# Reshaping a nanobody against hydroxyacylglutathione hydrolase

The target is hydroxyacylglutathione hydrolase from Cyanobacteriota, possibly one domain of it.

Target sequence: MEIERLNALSDNYIFLLYDRAQKIAAVVDPAEPEPVFRRLEALQVDLVAIFNTHHHGDHVGANQALINRYPHLCVYGERRIAVAFRGSSCF

Starting nanobody, the first baseline: QVQLQESGGGLVQPGGSLRLSCAASGSNISGMILGWYRQAPGKQRELVAAINSDGNTVYADSVKGRFTISRDNAKNTVYLQMNSLKPEDTAVYYCTAFDPSRFRRYWGQGTQVTVSS

Structure prediction before any mutation:
Amino acid sequence: MEIERLNALSDNYIFLLYDRAQKIAAVVDPAEPEPVFRRLEALQVDLVAIFNTHHHGDHVGANQALINRYPHLCVYGERRIAVAFRGSSCF
Amino acid sequence: QVQLQESGGGLVQPGGSLRLSCAASGSNISGMILGWYRQAPGKQRELVAAINSDGNTVYADSVKGRFTISRDNAKNTVYLQMNSLKPEDTAVYYCTAFDPSRFRRYWGQGTQVTVSS
């Protein structure tokens, strides 16, 4: 399993966890969806999870964009965050 | 460890239907993301369909509207209903499960589906 910090326009850190052999990835605290999309495409891996470590109201748009592209992923974190997203909540 | 066993593959004519089953043992699948991949001769393994623990699904564009993934957590089983089969659907179909608590993916041994007139 590899851990990579993605560059974002904000001061927020986005971490991508991935395994190339298993072709899976998870993202931690995605503040922006585009750096995540670009890296997932480059790695040719499936996004299966989002981990939110605490509530970030301004991350709801990024979470929703990732869920729209990968509807089978699960969102983990605080219960408030999970109920805010349509279509995915795997606690 | 999770063991996955596919069944239901075989030979079918174009336009026909098959239902694949994948029985899991060794762990409960209810919290896992389940899926079907396929690999045709000379090609890379590709995602066909996936379903998460809430029932949200994704399909490859080439099968959308023809294939349906489903899960039965009580039977520890995932299914793929394949309708309107085409020769291009000929492949070995693999069941897969992702366990988020262990960050680990498991694979079945595969079942052959052949669509030929």

No laboratory measurement stands behind what follows: structures and binding outcomes alike are computed predictions. Residues are counted straight along each chain, not by an antibody numbering scheme.

## Across CDR2 and CDR3

Tell me plainly whether N52→P in CDR2, together with F98→Y, D99→N and R105→A in CDR3, helps or harms the nanobody's binding.

It harms it: predicted binding is worse, and the baseline stays. In the baseline, N52's side chain hydrogen-bonds to the target's S88 and to the backbone of P71 and L73. F98 packs on I24 and V48, R105 forms a salt bridge with D46, and D99 has no lasting contact. The variant yields no pose reliable enough to read new contacts from. Proline's side chain cannot hydrogen-bond and alanine carries no charge, so lost polar contacts may contribute, but four changes made together cannot be told apart.

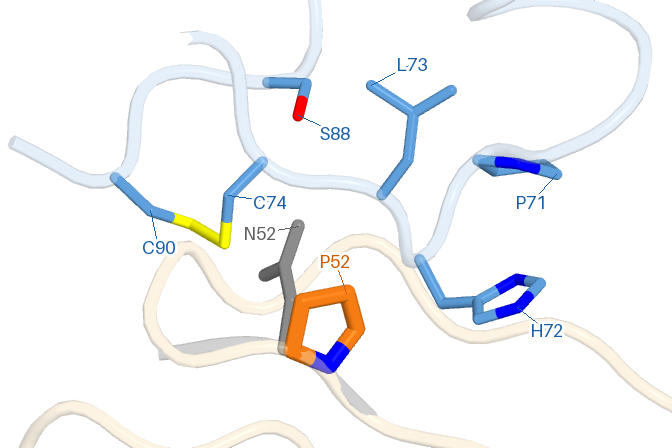
Close-up of N52→P, old side chain gray and new one orange, laid onto the earlier design's pose, with target residues including P71, H72, L73 and S88 in blue. Dashes in these pictures mark polar contacts in a single prediction; the text counts only contacts that most of the models share.

## CDR1 beside Y76

Is it correct to say that the G31→T variant outperforms the baseline in binding the target?

Incorrect; the two are predicted to be on par, and the baseline stays. G31 sits in CDR1 and only brushes the target's Y76. T31 makes no steady contact, while N56 in CDR2 loses its packing on G87. The likely reason for so small an effect is that this position has little contact to win or lose here.

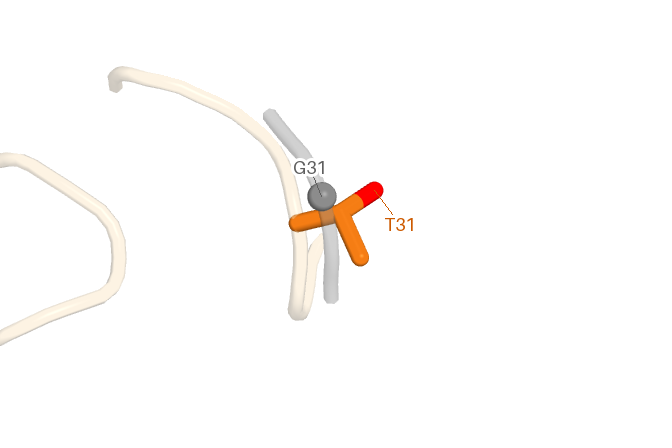
Close-up of G31→T, with no target residue near enough to be drawn.

Should I prioritize G31→T when it comes with I33→G in CDR1 and S101→R and R104→K in CDR3?

Yes, prioritize the set: predicted binding rises by a large margin, and all four changes enter the baseline. I33 gives up its packing on the target's V48, H72, L73 and C74, and G33 offers only a backbone hydrogen bond to Y76. T31 and K104 touch the target as lightly as the residues they replace, and R101 has no steady contact. Elsewhere, F98 gains A49 and P100 gains F51, while N56 loses its contacts with G87. Perhaps the much smaller glycine lets neighboring residues settle better, but the contacts don't prove it. G31→T did nothing noticeable alone, yet the gain still cannot be divided among the four.

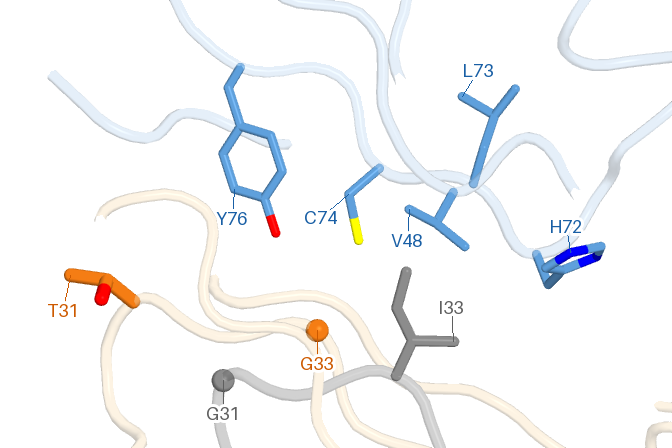
Close-up of I33→G and G31→T, with target residues V48, H72, L73, C74 and Y76.

## Loops over the target's strands

Tell me plainly whether V58→N in CDR2, with F98→M, P100→E and R105→F in CDR3, helps or harms binding.

It harms it badly, by prediction, and the baseline stays. N58 trades V58's packing on P71 for contact with S89, including a hydrogen bond to its backbone. M98 keeps Y76 and gains F51 but loses I24, V48 and A49. E100 keeps F51 and loses Y76. F105 gives up R105's salt bridge with D46 and backbone hydrogen bond to Q22, though it packs on M1, L17, I24, A25 and A26. The whole pose differs. A charged glutamate against F51 is a plausible liability, but the set does not isolate it.

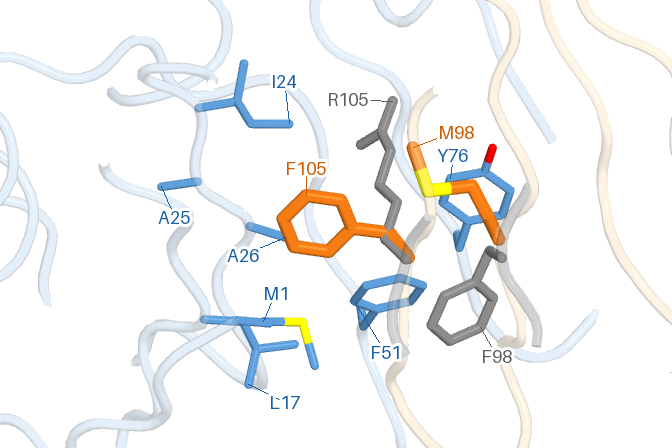
Close-up of R105→F and F98→M, the old binder laid onto the new pose, with target residues including M1, L17, I24, F51 and Y76.

Is it correct to say that the N52→T variant outperforms the baseline?

Correct; it is predicted to bind better, and T52 is carried forward. In the current baseline, N52 in CDR2 does no more than graze the target's C74 and S88. T52 packs on C74, and the pose shifts a little. Threonine's methyl group probably suits that contact better than asparagine's fully polar end.

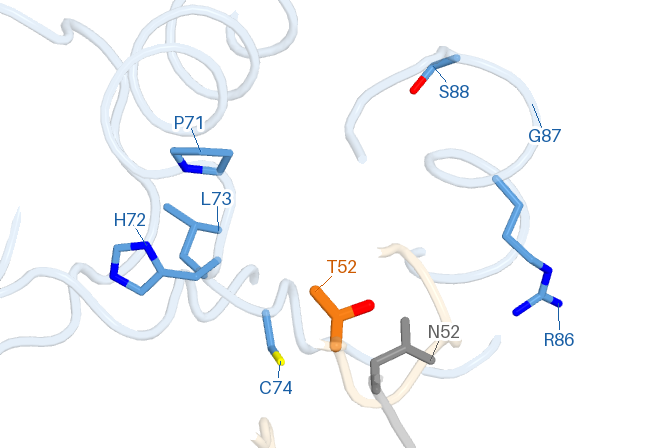
Close-up of N52→T, with target residues including P71, H72, L73, C74 and S88.

Should I prioritize R105→K when choosing which nanobodies to make?

There is no particular reason to: predicted binding is about the same, and the baseline keeps R105. This CDR3 residue makes a backbone hydrogen bond to the target's Q22, packs on I24 and forms a salt bridge with D46. K105 keeps the first two and loses the third. The salt bridge therefore seems to add little to the prediction, perhaps because lysine still brings a positive charge to the same area.

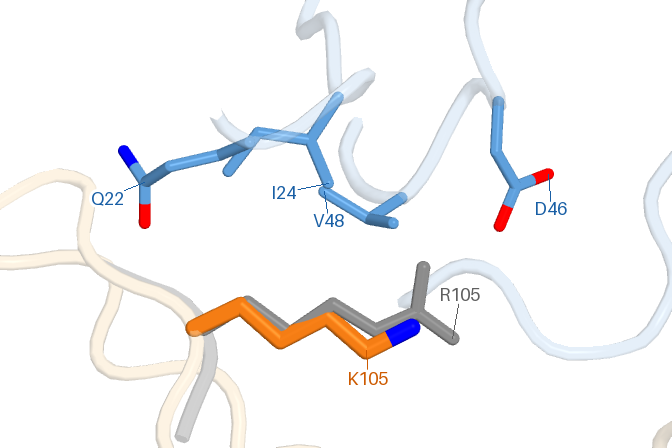
Close-up of R105→K, with target residues Q22, I24, D46 and V48.

## CDR2 between P71 and R80

Tell me plainly whether N56→R helps or harms binding.

It helps, according to the prediction, and R56 joins the baseline. N56, in CDR2, has no steady contact by this stage. R56's side chain hydrogen-bonds to the backbone of the target's P71 and L73. Arginine is longer and richer in hydrogen-bonding groups, which probably lets it reach what asparagine cannot.

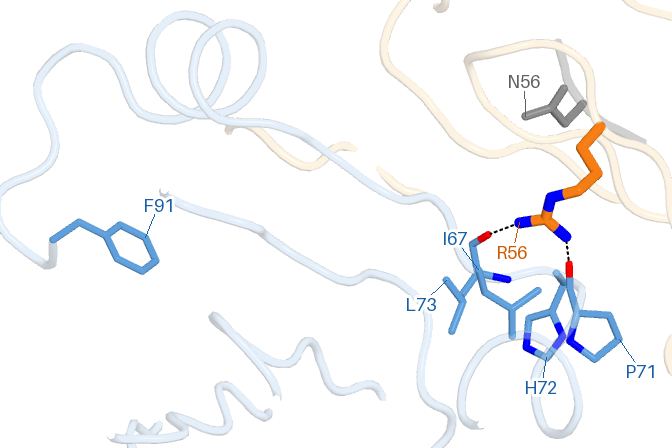
Close-up of N56→R, with target residues I67, P71, H72, L73 and F91.

Is it correct to say that the S53→Y variant outperforms the baseline?

Incorrect; predicted performance is on par, and S53 stays. This CDR2 serine merely skims the target's C74 and Y76. Y53 packs on both and on R80, and hydrogen-bonds to the backbone of V75. On paper that is a richer set of contacts, and nothing in it explains why the prediction does not improve.

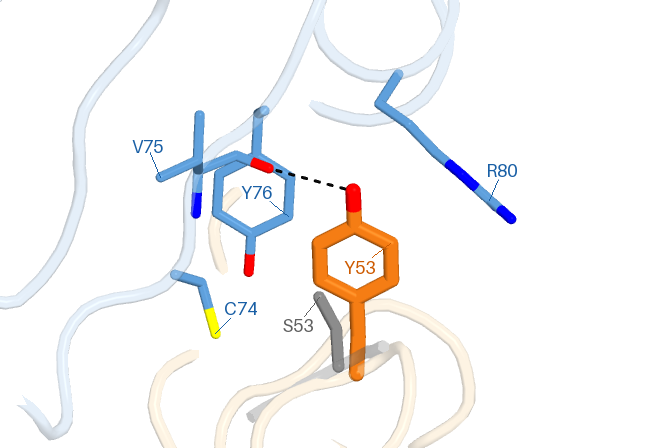
Close-up of S53→Y, with target residues C74, V75, Y76 and R80.

Should I prioritize R56→Q?

No, deprioritize it: predicted binding falls sharply, and R56 stays. R56's hydrogen bonds to the backbone of P71 and L73 disappear, and Q56 finds no steady contact in their place. Glutamine is shorter and uncharged, so it likely cannot stand in for arginine here. Those lost bonds may not account for the full size of the drop.

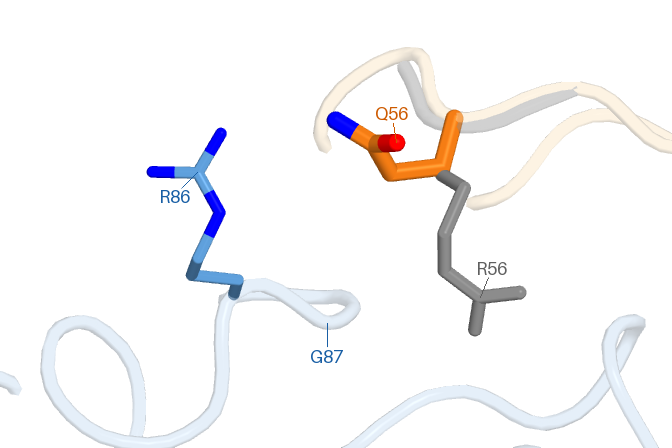
Close-up of R56→Q, the old binder laid onto the new pose, with target residues R86 and G87.

## The far side of CDR3

Tell me plainly whether R101→A with K104→R helps or harms binding.

Neither, really: the prediction is about the same, and the baseline stays. R101, in CDR3, lightly touches the target's V83 and A84, whereas A101 packs on F85. At 104, arginine makes the same faint contacts with Q22 and I24 as lysine. That second swap keeps the positive charge, which fits the small effect.

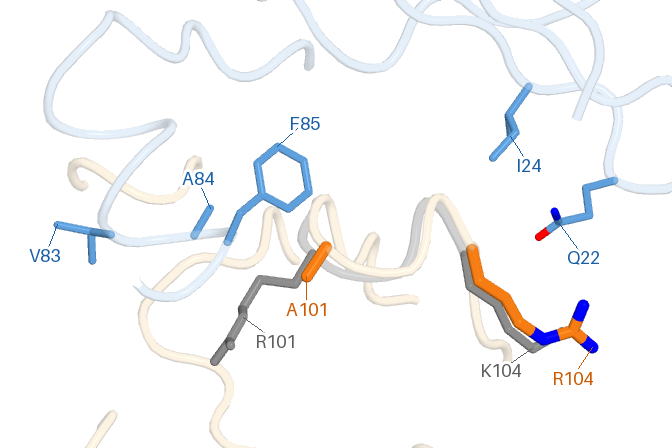
Close-up of R101→A and K104→R, with target residues Q22, I24, V83, A84 and F85.

Is it correct to say that the R101→Y variant outperforms the baseline?

Incorrect; it is predicted to do about as well, and R101 stays. Y101 packs on the target's V83, A84 and G87 and adds a backbone hydrogen bond to S88, well beyond R101's light touch. As with A101, new contacts bring no predicted gain, so this position appears tolerant.

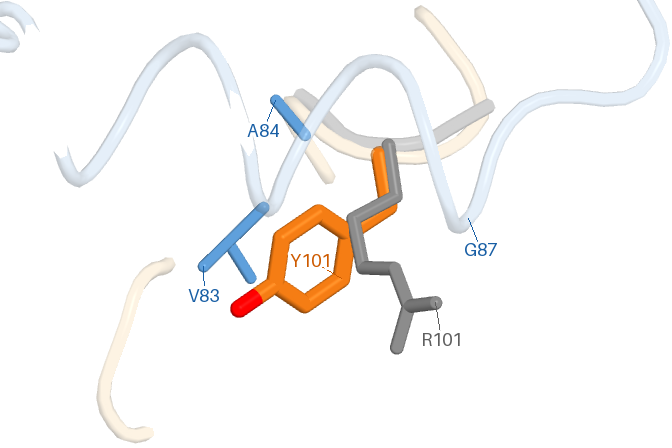
Close-up of R101→Y, with target residues V83, A84 and G87.

Should I prioritize F98→W?

No, deprioritize it: predicted binding drops by a large margin, and F98 stays. F98, in CDR3, packs on the target's I24, V48 and A49. W98 keeps only V48 of these and picks up H72, while A50 in CDR2 loses its own packing on H72. F103 gains D19, which evidently does not compensate. Tryptophan's greater bulk probably fits poorly here.

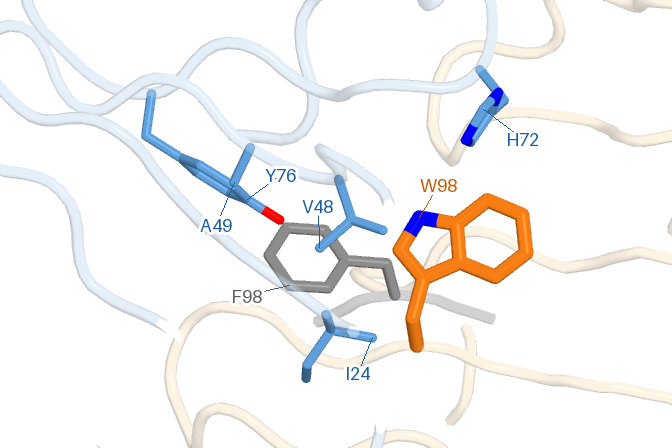
Close-up of F98→W, with target residues I24, V48, A49, H72 and Y76.

## CDR2 and CDR3 in turn

Tell me plainly whether S53→G with R56→P, both in CDR2, helps or harms binding.

It harms it: predicted binding is worse, and the baseline stays. P56 loses R56's hydrogen bonds to the backbone of P71 and L73 and only brushes R86 and G87. G53 swaps faint contacts with C74 and Y76 for equally faint ones with S89 and C90. Proline's side chain cannot hydrogen-bond, which may matter as it seems to for Q56, though G53's share is unknown.

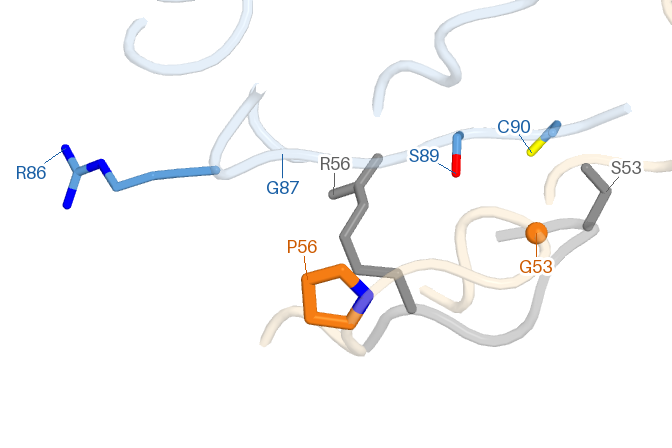
Close-up of R56→P and S53→G, the old binder laid onto the new pose, with target residues R86, G87, S89 and C90.

Is it correct to say that the K104→N variant outperforms the baseline?

Incorrect; the prediction puts them level, and K104 stays. K104, in CDR3, makes only slight contact with the target's Q22 and I24. N104 hydrogen-bonds to Q22, S53 gains a hydrogen bond to R80, and R101 gains one to the backbone of A84. The contacts don't explain why these additions leave the prediction unmoved.

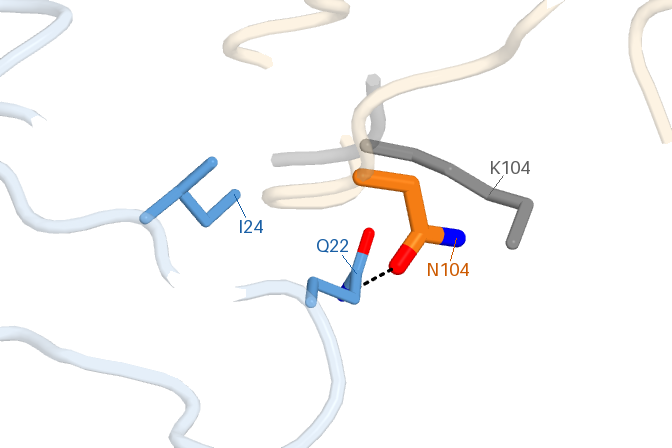
Close-up of K104→N, with target residues Q22 and I24.

Should I prioritize S53→V combined with R105→K?

Yes, prioritize the pair: predicted binding improves, and both changes enter the baseline. V53 packs on the target's C74, Y76 and R80. K105 again keeps its backbone hydrogen bond to Q22 and its packing on I24 without the salt bridge to D46. T31 now packs on V83 and A84, and R101 hydrogen-bonds to the backbone of R86, while F98 loses A49. R105→K was neutral alone on an earlier baseline, which hints that valine's nonpolar side chain matters, but the pair leaves this unproven. Y53 made similar contacts without a gain.

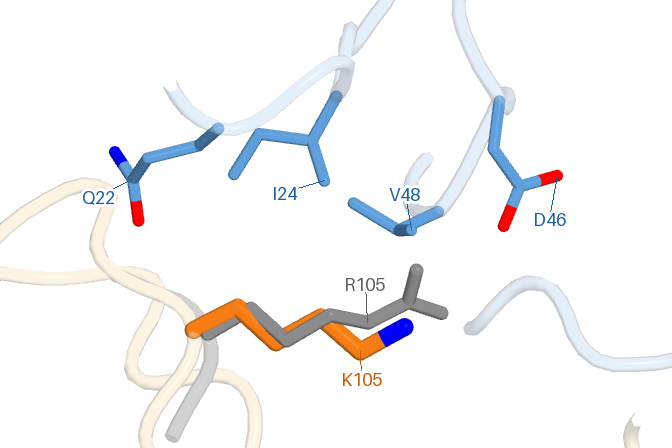
Close-up of R105→K, with target residues Q22, I24, D46 and V48.

## The hydrophobic side chains of CDR3

Tell me plainly whether F98→W helps or harms binding on this newer baseline.

It harms it severely, by prediction, and F98 stays. This time W98 keeps I24 and V48 and even gains A49, so its own contacts don't explain the fall. The losses lie elsewhere: L47 in the framework leaves H72, V53 leaves R80 and R101 leaves F85. The larger ring system may be disturbing its neighbors.

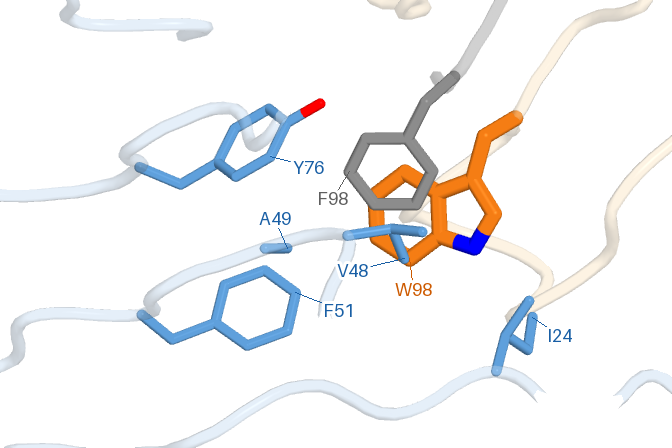
Close-up of F98→W, with target residues I24, V48, A49, F51 and Y76.

Is it correct to say that the P100→S variant outperforms the baseline?

Incorrect; it is predicted to do far worse, and P100 stays. S100 still packs on the target's F51 and Y76, as P100 does. V53 gains C90 and R56 gains G87, but T31 loses V83 and A84, and A50 loses H72. Serine is more polar, which may suit the two aromatic rings less well.

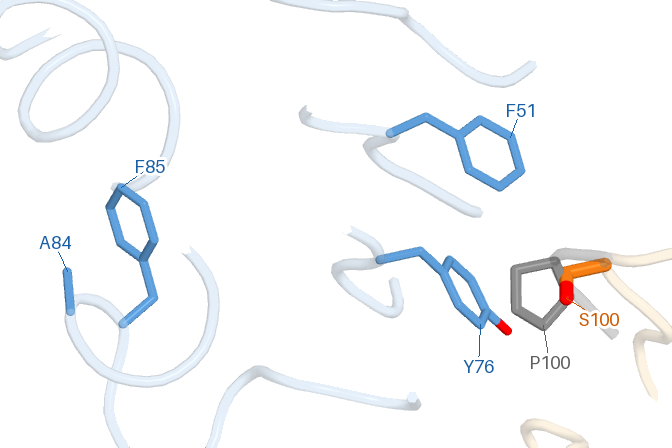
Close-up of P100→S, with target residues F51, Y76, A84 and F85.

Should I prioritize F103→L?

No, deprioritize it: predicted binding falls steeply, and F103 stays. F103, in CDR3, packs on the target's M1, L17, Y18, D19, I24, A25 and A26 and makes a backbone hydrogen bond to Q22. L103 keeps only M1 and L17, and R101 loses its bond to R86. Leucine is smaller and lacks the aromatic ring, so it probably fills this site poorly.

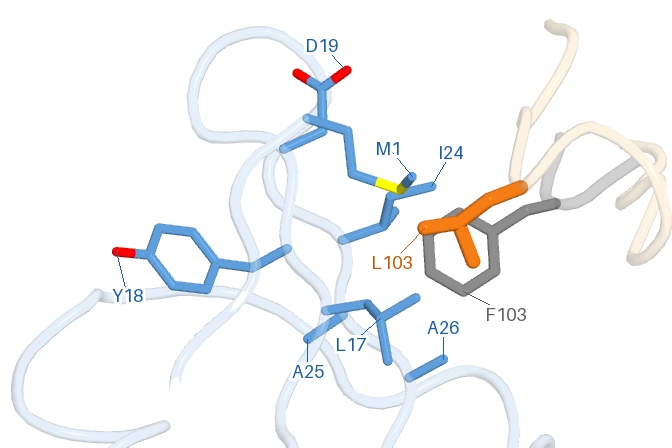
Close-up of F103→L, with target residues including M1, L17, Y18, I24 and A26.

The overall best is therefore the design carrying S53→V and R105→K on top of the earlier accepted changes, predicted to bind far better than the starting nanobody.

Final sequence: QVQLQESGGGLVQPGGSLRLSCAASGSNISTMGLGWYRQAPGKQRELVAAITVDGRTVYADSVKGRFTISRDNAKNTVYLQMNSLKPEDTAVYYCTAFDPRRFKKYWGQGTQVTVSS

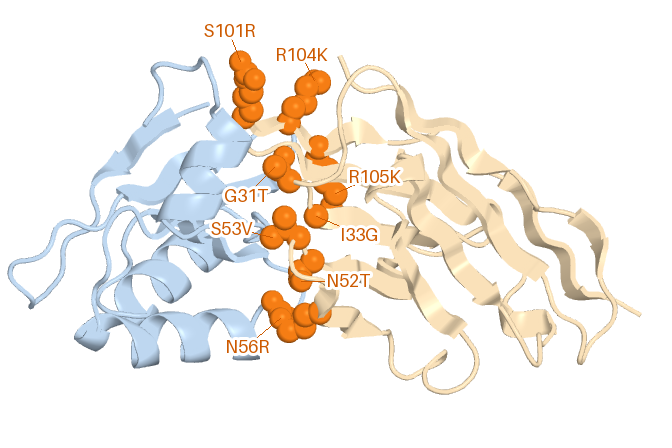
The whole final complex, target pale blue and nanobody pale orange, with side chains that differ from the start shown as orange spheres.

## What this target wants from a binder

The predictions favor keeping an aromatic residue at 103, where phenylalanine covers the target's M1, L17 and I24 to A26. They also favor phenylalanine at 98: tryptophan falls far behind on two baselines, and the sets containing tyrosine or methionine fare badly too, though those don't isolate the position. At 100, keep proline against F51 and Y76; serine is much worse, and glutamate appears only in a losing set.

In CDR2, position 56 needs a long side chain that can hydrogen-bond to the backbone of P71 and L73. Arginine does this, while glutamine loses it, as does proline in a paired change. At 52, small threonine against C74 is favored over asparagine. Valine at 53 is promising but arrived with a second change, and tyrosine there gains nothing.

Positions 101 and 104 tolerate several side chains, and 105 accepts lysine for arginine, so the salt bridge to D46 looks dispensable. Glycine at 33 belongs to a strongly favored set, but its own share is unknown. Above all, avoid judging a change by its number of contacts: several variants here gain contacts without any predicted gain in binding.